# Side-chain edits in a minibinder against a GCN5-related N-acetyltransferase

The starting design was a 78-residue minibinder that set three strands and a helix against its target, a GCN5-related N-acetyltransferase from Candidatus Nitrosacidococcus. None of the binders was made or assayed, so all structures and binding effects described here are predictions.

Target sequence (possibly one domain of the protein): MIRQATLSDLDCLIFLEHSCFNSDRLSHRQLRYMLTQANGQILVAEQSGAILGYGLLLFKKNSSISRLYSIAVASTARRKRIGEALVRESEIFAQTRGSTALRLEIRVDNHASLRLFHQLGYKKIKELRGYYEDGTDGVRLEKQFK

Starting binder sequence: MSEKLKKKGLIGIYLYESDGKYTAKMTFEDNGKIEIAAYKLDAEQAEEALEYLKKNHPKGYEEYLKKKEEFKKLFEER

Here is the predicted structure of the unmutated complex.
């Protein structure tokens, strides 16, 4: 169900981006770069030919901490289950690449995501004042693998 | 009805075509719940989806026609 994305998924990812976000969307060029050149990986959630969501991982050459840069789920009925699967597979992928932790930033008003990540063992490590374009604060969450 | 392509409950679609391949954003309604998914379609499947929408949910088809040029812009480079 969760698999690595390829360039053939690019146009589906564009539609998911538009469906899931009102601002700060990844552009066509950014997604192509992520699929072909970046030090990262996109994982997609697929069921019966439907592309339902994705997770975007970034790695840094001199860091054992990977970043979950973006996660999007278009399915409302299955949002929690698909979101959990994307995070767990992202953790596995990051560990396979030698990461010791996975880190992300979330808006403080995104209560559903905050609950999900806390249930999955993520801890708040920093408060980020005015982090988002609309002035909303963010928090940085991290899960240590070992 | 095709076993491969889900059409039941379809209330909206956006299509993008490139090199004979179609990418669709399909919106379904079931008991007041909205579901959105992206699909890779061939031309026959895209035509089937549009025909279903036109026949069964003409307002959704009209919205597709109204906004299809707007949605093409999502695939332009910035």
């Amino acid at each position: 169900m969760i698999r690595q994305a390829t360039l053939s998924d690019l146009d589906c990812l564009i539609f998911l981006e538009h469906s899931c976000f009102n601002s700060d969307r990844l552009s066509h060029r950014q997604l192509r770069y992520m699929l072909t050149q970046a030090n990262g990986q996109i994982l997609v959630a697929e069921q019966s030919g439907a592309i339902l969501g994705y997770g975007l991982l970034l790695f840094k050459k001199n860091s054992s901490i990977s970043r979950l840069y973006s996660i999007a789920v278009a399915s409302t009925a299955r949002r929690k289950r698909i979101g959990e699967a994307l995070v767990r597979e992202s953790e596995i992928f990051a560990q396979t690449r030698g990461s010791t932790a996975l880190r992300l930033e979330i808006r403080v008003d995104n209560h559903a995501s905050l609950r999900l990540f806390h249930q999955l063992g993520y801890k708040k490590i920093k408060e980020l004042r005015g982090y988002y374009e609309d002035g909303t604060d963010g928090v940085r969450l991290e899960k240590q693998f070992k | 009805m095709s076993e491969k392509l889900k059409k039941k409950g379809l209330i909206g679609i956006y299509l993008y075509e490139s090199d004979g391949k179609y990418t669709a954003k399909m919106t379904f309604e079931d008991n007041g719940k909205i579901e959105i998914a992206a699909y890779k379609l061939d031309a026959e499947q895209a035509e089937e989806a549009l025909e279903y929408l036109k026949k069964n949910h003409p307002k959704g088809y009209e919205e597709y026609l109204k906004k299809k040029e707007e949605f093409k812009k999502l695939f332009e480079e910035r």

The binder's first two strands and second helix gathered around a target helix bearing Asp11, Cys12, Phe15 and His18. Its third strand formed backbone hydrogen bonds with target Ile51 and Thr76 and reached target Ser8 and Asp9 through a lysine. In each trial, a script edited the best design so far, called the template, and the variant was compared with it.

## Trial 1: Tyr39Phe and Lys40Met

Tyr39Phe with Lys40Met was strongly disfavored by the calculation. On the third strand, phenylalanine preserved tyrosine's contacts with target Gly49 and Ala50. Methionine reached target Cys12 but gave up lysine's hydrogen bond to Ser8 and salt bridge to Asp9. That loss probably outweighed a new salt bridge between binder Glu35 and target Arg78.

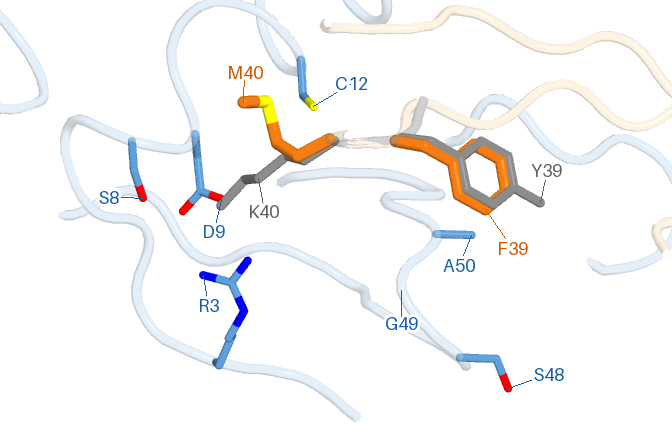
Lys40Met and Tyr39Phe, with old side chains in gray, new ones in orange, and target residues including Ser8, Asp9 and Ala50 in blue. In every panel, a dashed line is a polar contact in that particular model; some don't hold up in repeat predictions, and the text doesn't count them.

## Trial 2: Ala24Met, Tyr39Ile and Phe75Met

By the model, Ala24Met, Tyr39Ile and Phe75Met made binding far less likely. No reliable complex emerged. In the template, binder Ala24 had grazed target Phe15, Tyr39 had covered target Gly49 and Ala50, and Phe75 had rested against target Asp11, Ile14 and Phe15. Removing two interface rings may have sacrificed broad, flat contact surfaces.

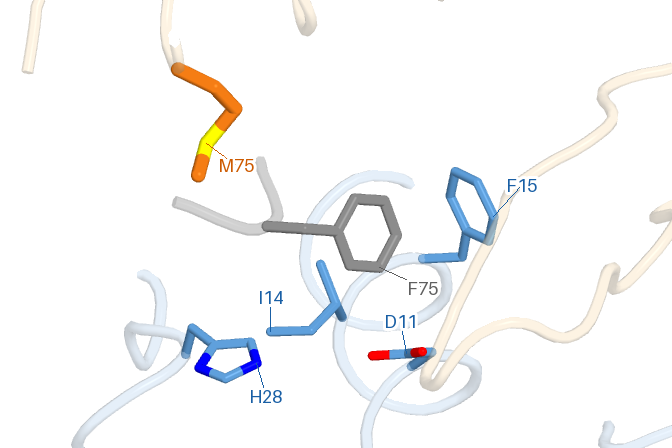
Phe75Met overlaid on the template's pose, beside target Asp11, Ile14 and Phe15.

## Trial 3: Glu35Gln, Leu74Trp and Phe75Gly

The calculation heavily disfavored Glu35Gln, Leu74Trp and Phe75Gly, and the binder's placement became uncertain. Binder Glu35 had hydrogen-bonded to target Ser75 and the Ala77 backbone, while binder Leu74 and Phe75 had covered target Ile14 and Phe15. A bulky tryptophan beside a flexible glycine plausibly spoiled that face of the second helix.

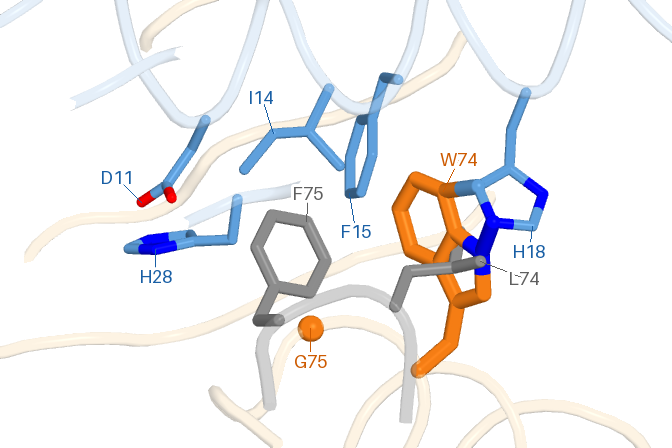
Leu74Trp and Phe75Gly near target Ile14, Phe15 and His18.

## Trial 4: Ile13Met and Ala38Val

Ile13Met with Ala38Val was favored by the calculation, and both edits entered the template. Binder position 13, on the first strand, made no lasting target contact before or after. On the third strand, Val38 retained alanine's contacts with target Cys12 and Leu16 and its backbone bond to Ile51, and also reached Phe15. The backbone of binder Phe75 gained a hydrogen bond to target His28. Fuller nonpolar packing by valine seemed the likeliest explanation, although neither edit was tried alone.

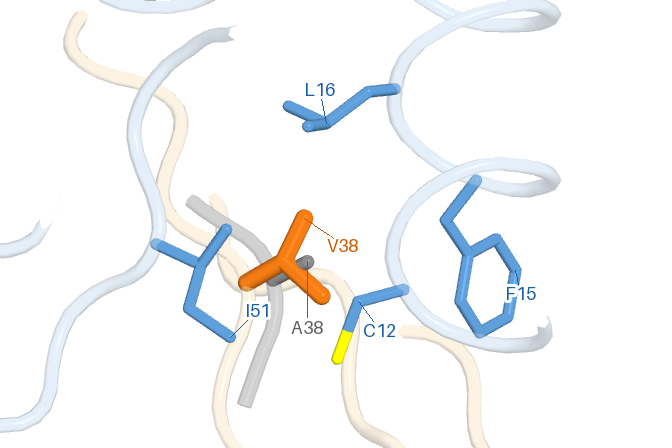
Ala38Val among target Cys12, Phe15, Leu16 and Ile51.

## Trial 5: Tyr16Gly, Val38Ala and Phe75Tyr

With Tyr16Gly, Val38Ala and Phe75Tyr, the design was much less likely to bind, by the model, and could not be placed reliably. Binder Tyr16, Val38 and Phe75 had all touched target Phe15. Glycine may have loosened the first strand, while alanine shortened the third strand's reach and tyrosine added a hydroxyl to a largely nonpolar contact.

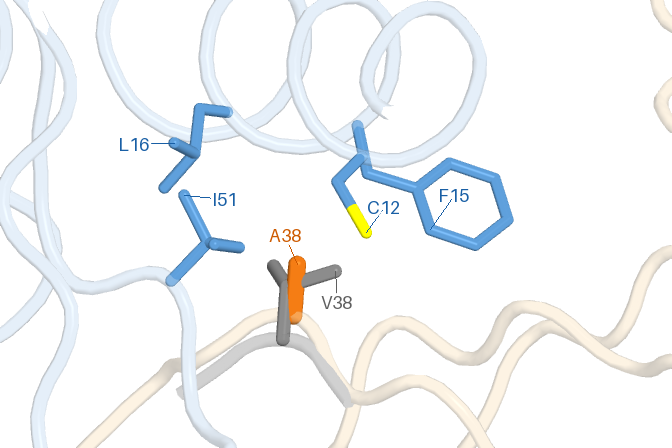
Val38Ala with target Cys12, Phe15, Leu16 and Ile51.

## Trial 6: Lys25Phe and Glu77Lys

The pairing of Lys25Phe and Glu77Lys was sharply disfavored by the calculation, leaving no trustworthy arrangement. Binder Lys25, on the second strand, had leaned on target Phe15, and Glu77, in the binder's tail, had touched target His28 and formed a salt bridge with Arg32. A rigid ring may have fitted poorly at position 25, but its effect could not be separated from the charge reversal.

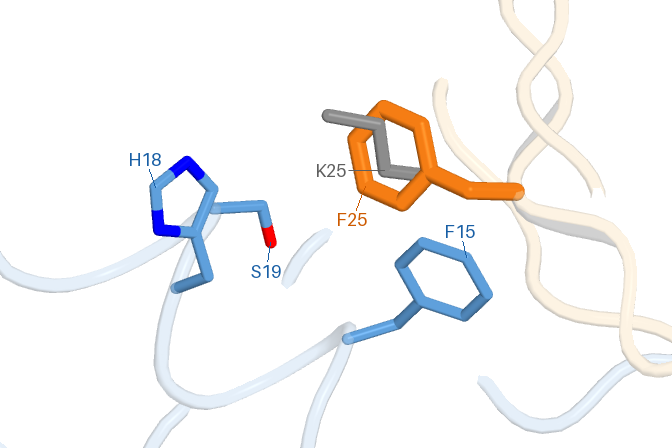
Lys25Phe near target Phe15, His18 and Ser19.

## Trial 7: Glu35Tyr and Ile36Leu

Glu35Tyr and Ile36Leu, both on the third strand, left the design less likely to bind, by the model. Tyrosine lay against target Thr76 and Ala77 but lacked glutamate's hydrogen bonds to Ser75 and Ala77 and its salt bridge to target Arg78. Leucine stayed on target Ala74, adding contact with Ser19 and a backbone bond to Ser75, while binder Ile34 lost its backbone bond to target Thr76. The polar losses apparently exceeded the gains.

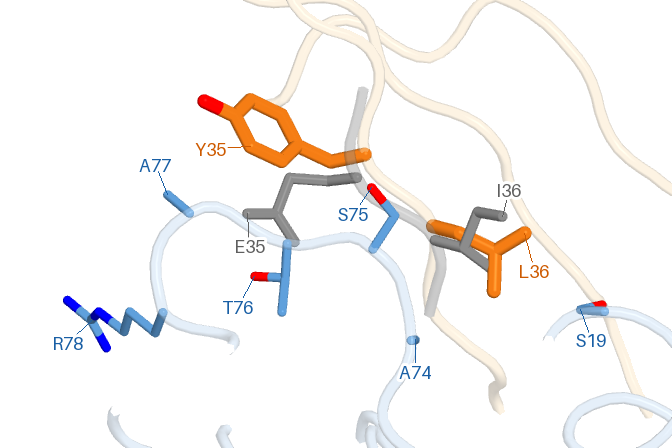
Glu35Tyr and Ile36Leu beside target Ser19 and the stretch from Ala74 to Arg78.

## Trial 8: Ile34Met, Glu77Lys and Arg78Gln

The calculation disfavored Ile34Met, Glu77Lys and Arg78Gln. Backbone hydrogen bonds from binder positions 34 and 78 to target Thr76 and Arg29, respectively, disappeared. Binder Lys77 only brushed target His28 and lacked glutamate's salt bridge to Arg32. Both edges of the interface thus seemed to loosen without compensation.

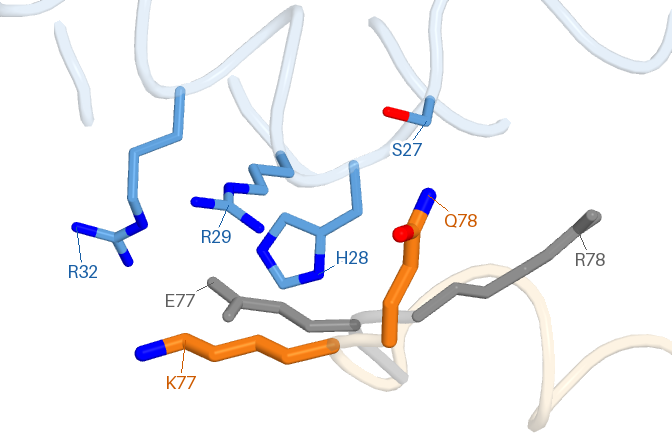
Glu77Lys and Arg78Gln near target His28, Arg29 and Arg32.

## Trial 9: Met1Leu, Tyr39Lys and Lys40Tyr

Binding was far less likely, by the model, after Met1Leu, Tyr39Lys and Lys40Tyr. The binder's first residue stayed off the interface, and Lys39 still met target Gly49 and Ala50. Binder Tyr40 touched target Asp11 and Cys12 and kept a hydrogen bond to the Ser8 backbone, but lost lysine's other bond to Ser8 and its salt bridge to Asp9. Although binder Leu74 gained contact with target Phe15, the result again suggested that position 40 needed its charged amine.

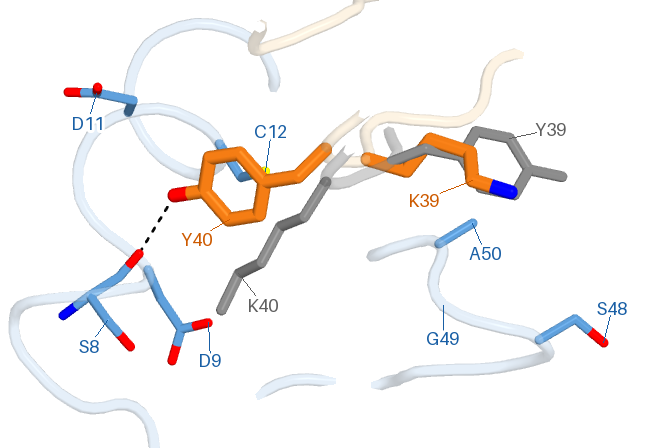
Lys40Tyr and Tyr39Lys with target Ser8, Asp9, Gly49 and Ala50.

## Trial 10: Lys25Ala, Ile36Val and Arg78Gln

Together, Lys25Ala, Ile36Val and Arg78Gln were strongly disfavored by the calculation. Each position kept its target partner: Phe15, Ala74 and, through a backbone hydrogen bond, Arg29, respectively. Shorter side chains may have buried less surface, but the contacts did not explain so large a decline.

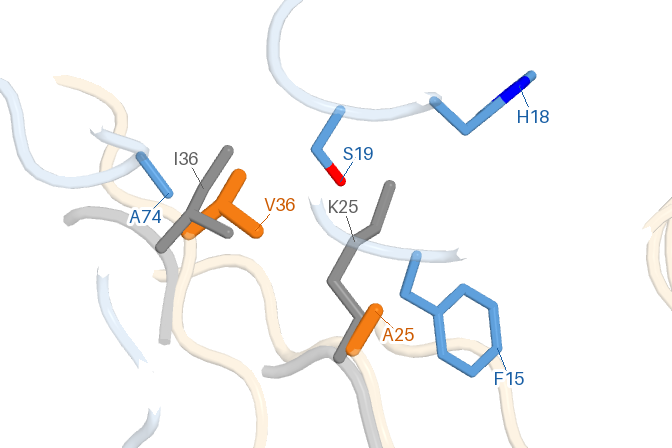
Ile36Val and Lys25Ala near target Phe15, His18, Ser19 and Ala74.

## Trial 11: Thr23Ser, Lys25Met and Phe71Tyr

Thr23Ser, Lys25Met and Phe71Tyr made the design more likely to bind, by the model, and all were carried forward. On the second strand, Ser23 kept target Asp11 and Phe15 but lost Cys12, and Met25 replaced lysine against Phe15. On the second helix, Tyr71 kept target His18 but left Phe15. Binder Lys40 also lost its bond to the target Ser8 backbone. These losses did not account for the improvement, though methionine, long and flexible but uncharged, may have suited the aromatic surface better than lysine.

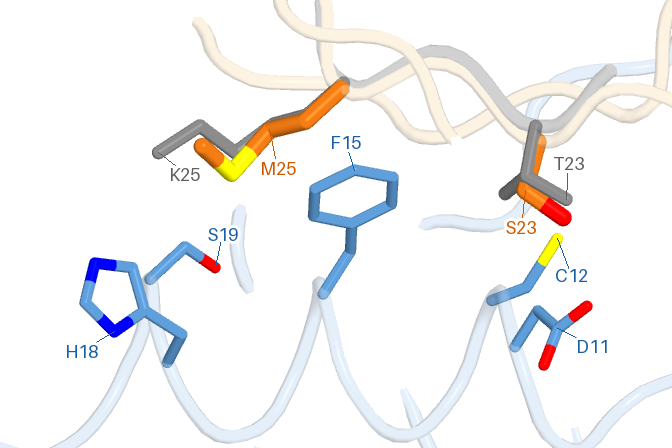
Thr23Ser and Lys25Met beside target Asp11, Cys12, Phe15 and His18.

## Trial 12: Met13Leu, Leu15Pro and Ile34Pro

Met13Leu, Leu15Pro and Ile34Pro were heavily disfavored by the calculation, which found no dependable binding geometry. Binder Met13 had lacked a stable partner, Leu15 had skimmed target Phe15, and Ile34 had made a backbone bond to target Thr76. Proline has no amide hydrogen and restricts the backbone, so it probably distorted the first or third strand.

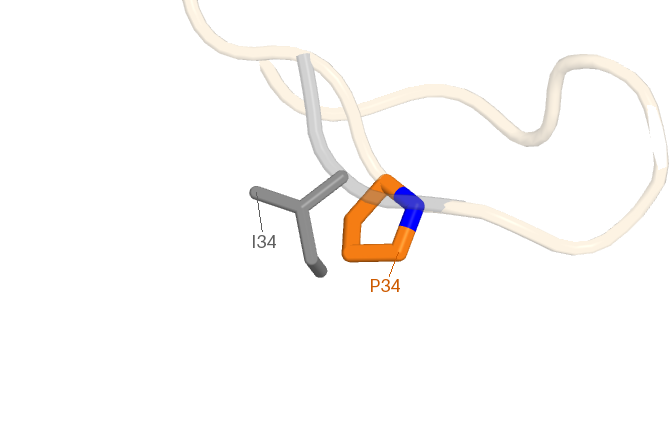
Ile34Pro overlaid on the template's pose, with no target residue near enough to draw.

## Trial 13: Phe75Tyr and Glu76His

The model judged the variant with Phe75Tyr and Glu76His much less likely to bind. Tyrosine retained the contacts with target Asp11, Ile14 and Phe15, reached His28 and hydrogen-bonded to the Asp11 backbone, while binder Met25 gained target Ser19. In the tail, position 76 lost its faint contact with target His28, and Glu77 its salt bridge to target Arg32. These mixed changes offered no clear explanation, though burying the hydroxyl may have been costly.

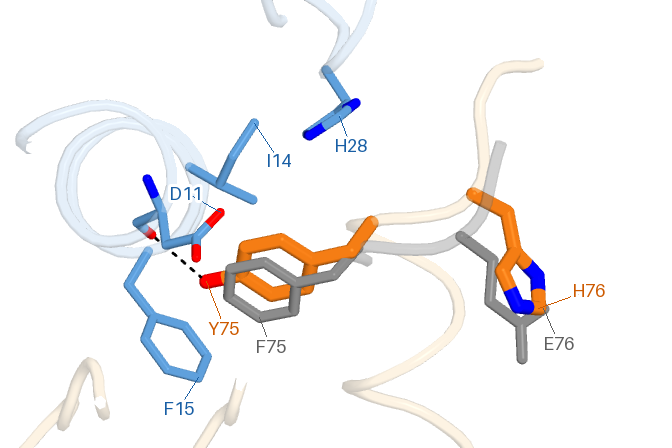
Phe75Tyr and Glu76His with target Asp11, Ile14, Phe15 and His28.

## Trial 14: Leu15Trp, Tyr16Trp and Tyr71Asn

The calculation strongly disfavored Leu15Trp, Tyr16Trp and Tyr71Asn and did not settle on a complex. Binder Leu15 had been marginal to the interface, Tyr16 had covered target Asp11 and Phe15, and Tyr71 had met target His18. Adjacent tryptophans may have crowded the first strand, while asparagine removed a ring from the helix.

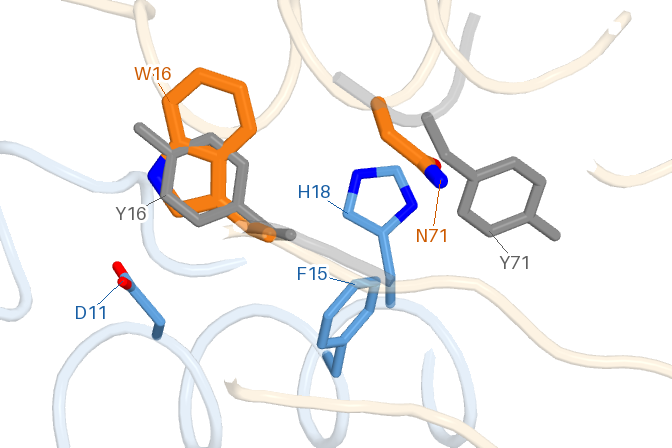
Tyr16Trp and Tyr71Asn near target Asp11, Phe15 and His18.

## Trial 15: Ala24Lys, Lys40Ile and Glu76Pro

A design carrying Ala24Lys, Lys40Ile and Glu76Pro was far less likely to bind, by the model, and its position was unresolved. Isoleucine could not reproduce lysine's polar bonds to target Ser8 and Asp9. Binder Ala24 and Glu76 had hardly engaged the target, so any harm from those edits may have come through the binder's fold.

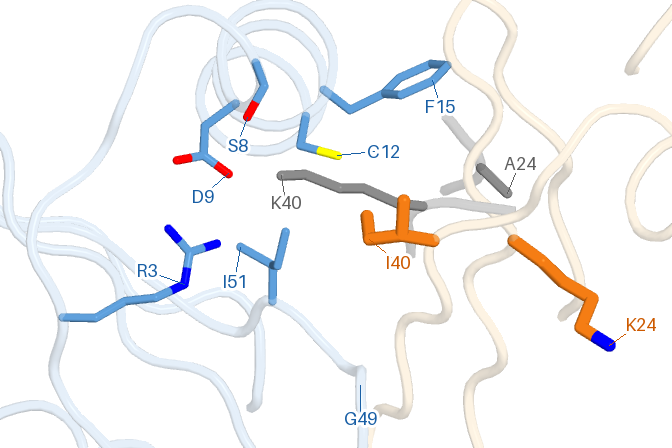
Lys40Ile and Ala24Lys overlaid on the template's pose, near target Ser8, Asp9 and Phe15.

## Trial 16: Ser23Asp and Arg78Gln

Ser23Asp with Arg78Gln was sharply disfavored by the calculation, and no convincing complex resulted. Binder Arg78 had only grazed target Arg29, whereas Ser23 had sat against target Asp11 and Phe15. Aspartate there would have placed a partly buried negative charge beside another, a plausible source of the decline.

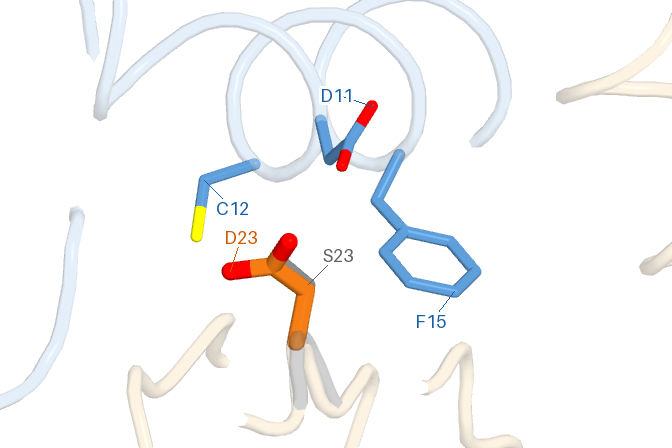
Ser23Asp with target Asp11, Cys12 and Phe15.

## Trial 17: Tyr16Asn, Ser23Ala and Glu77Lys

The calculation favored Tyr16Asn, Ser23Ala and Glu77Lys, and this variant became the template. Binder Asn16 exchanged tyrosine's packing against target Asp11 and Phe15 for a hydrogen bond to Asp11, and binder Ser18 gained one too. Binder Ala23 kept serine's contacts and recovered target Cys12. Lys77 stayed against target His28, but a like-charge approach replaced the salt bridge to Arg32.

Elsewhere, binder Met25 reached target His18 and the Ile36 backbone bonded to target Ser75, while Glu35 left Ser75 and Ile34 lost its bond to target Thr76. Better matching around target Asp11 and Cys12 probably contributed, and Lys77 may merely have been tolerated.

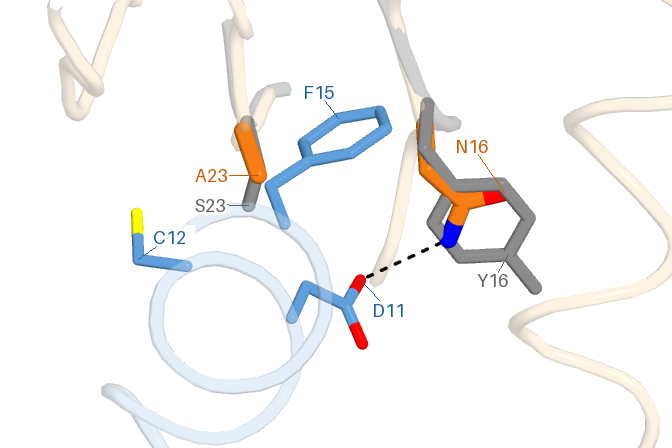
Ser23Ala and Tyr16Asn beside target Asp11, Cys12 and Phe15.

## The combined edits

The design from trial 17 was the best overall and, by the model, far more likely to bind than the starting design. It carried Ile13Met, Tyr16Asn, Thr23Ala, Lys25Met, Ala38Val, Phe71Tyr and Glu77Lys, and its interface was predicted with confidence.

Final binder sequence: MSEKLKKKGLIGMYLNESDGKYAAMMTFEDNGKIEIAVYKLDAEQAEEALEYLKKNHPKGYEEYLKKKEEYKKLFEKR

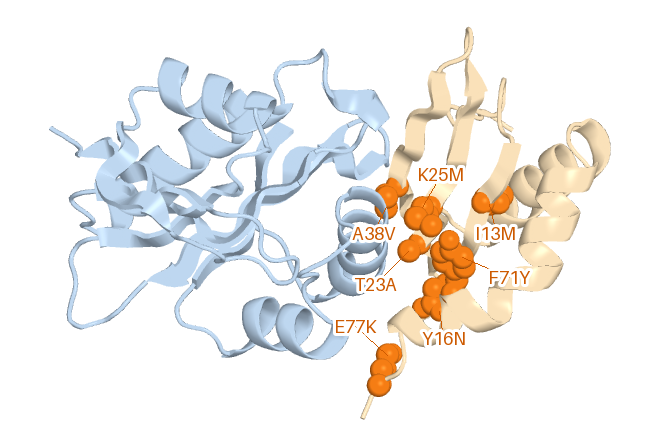
The whole final complex, with the target in pale blue, the binder in pale orange and side chains that differ from the start as orange spheres.

Because edits always came in groups, preferences at single positions remained inferences. The predictions favored a nonpolar enclosure for target Phe15, built from binder Tyr14, Ala23, Met25, Val38, Leu74 and Phe75, with Tyr71 against target His18. This suggested a small uncharged residue at position 23, a long flexible one at 25, a compact branched one at 38 and phenylalanine at 75. At the rim, they favored hydrogen-bond donors at binder positions 16 and 18 for target Asp11, and lysine at 40 for target Ser8 and Asp9. The favored third strand kept Glu35 and Tyr39 and made backbone bonds to target Gly49, Ile51 and Ser75.

The predictions argued against replacing binder Lys40 or Phe75, putting an acid at position 23, introducing proline or glycine into the contacting strands and helix, and crowding the surface around target Phe15 with bulkier rings.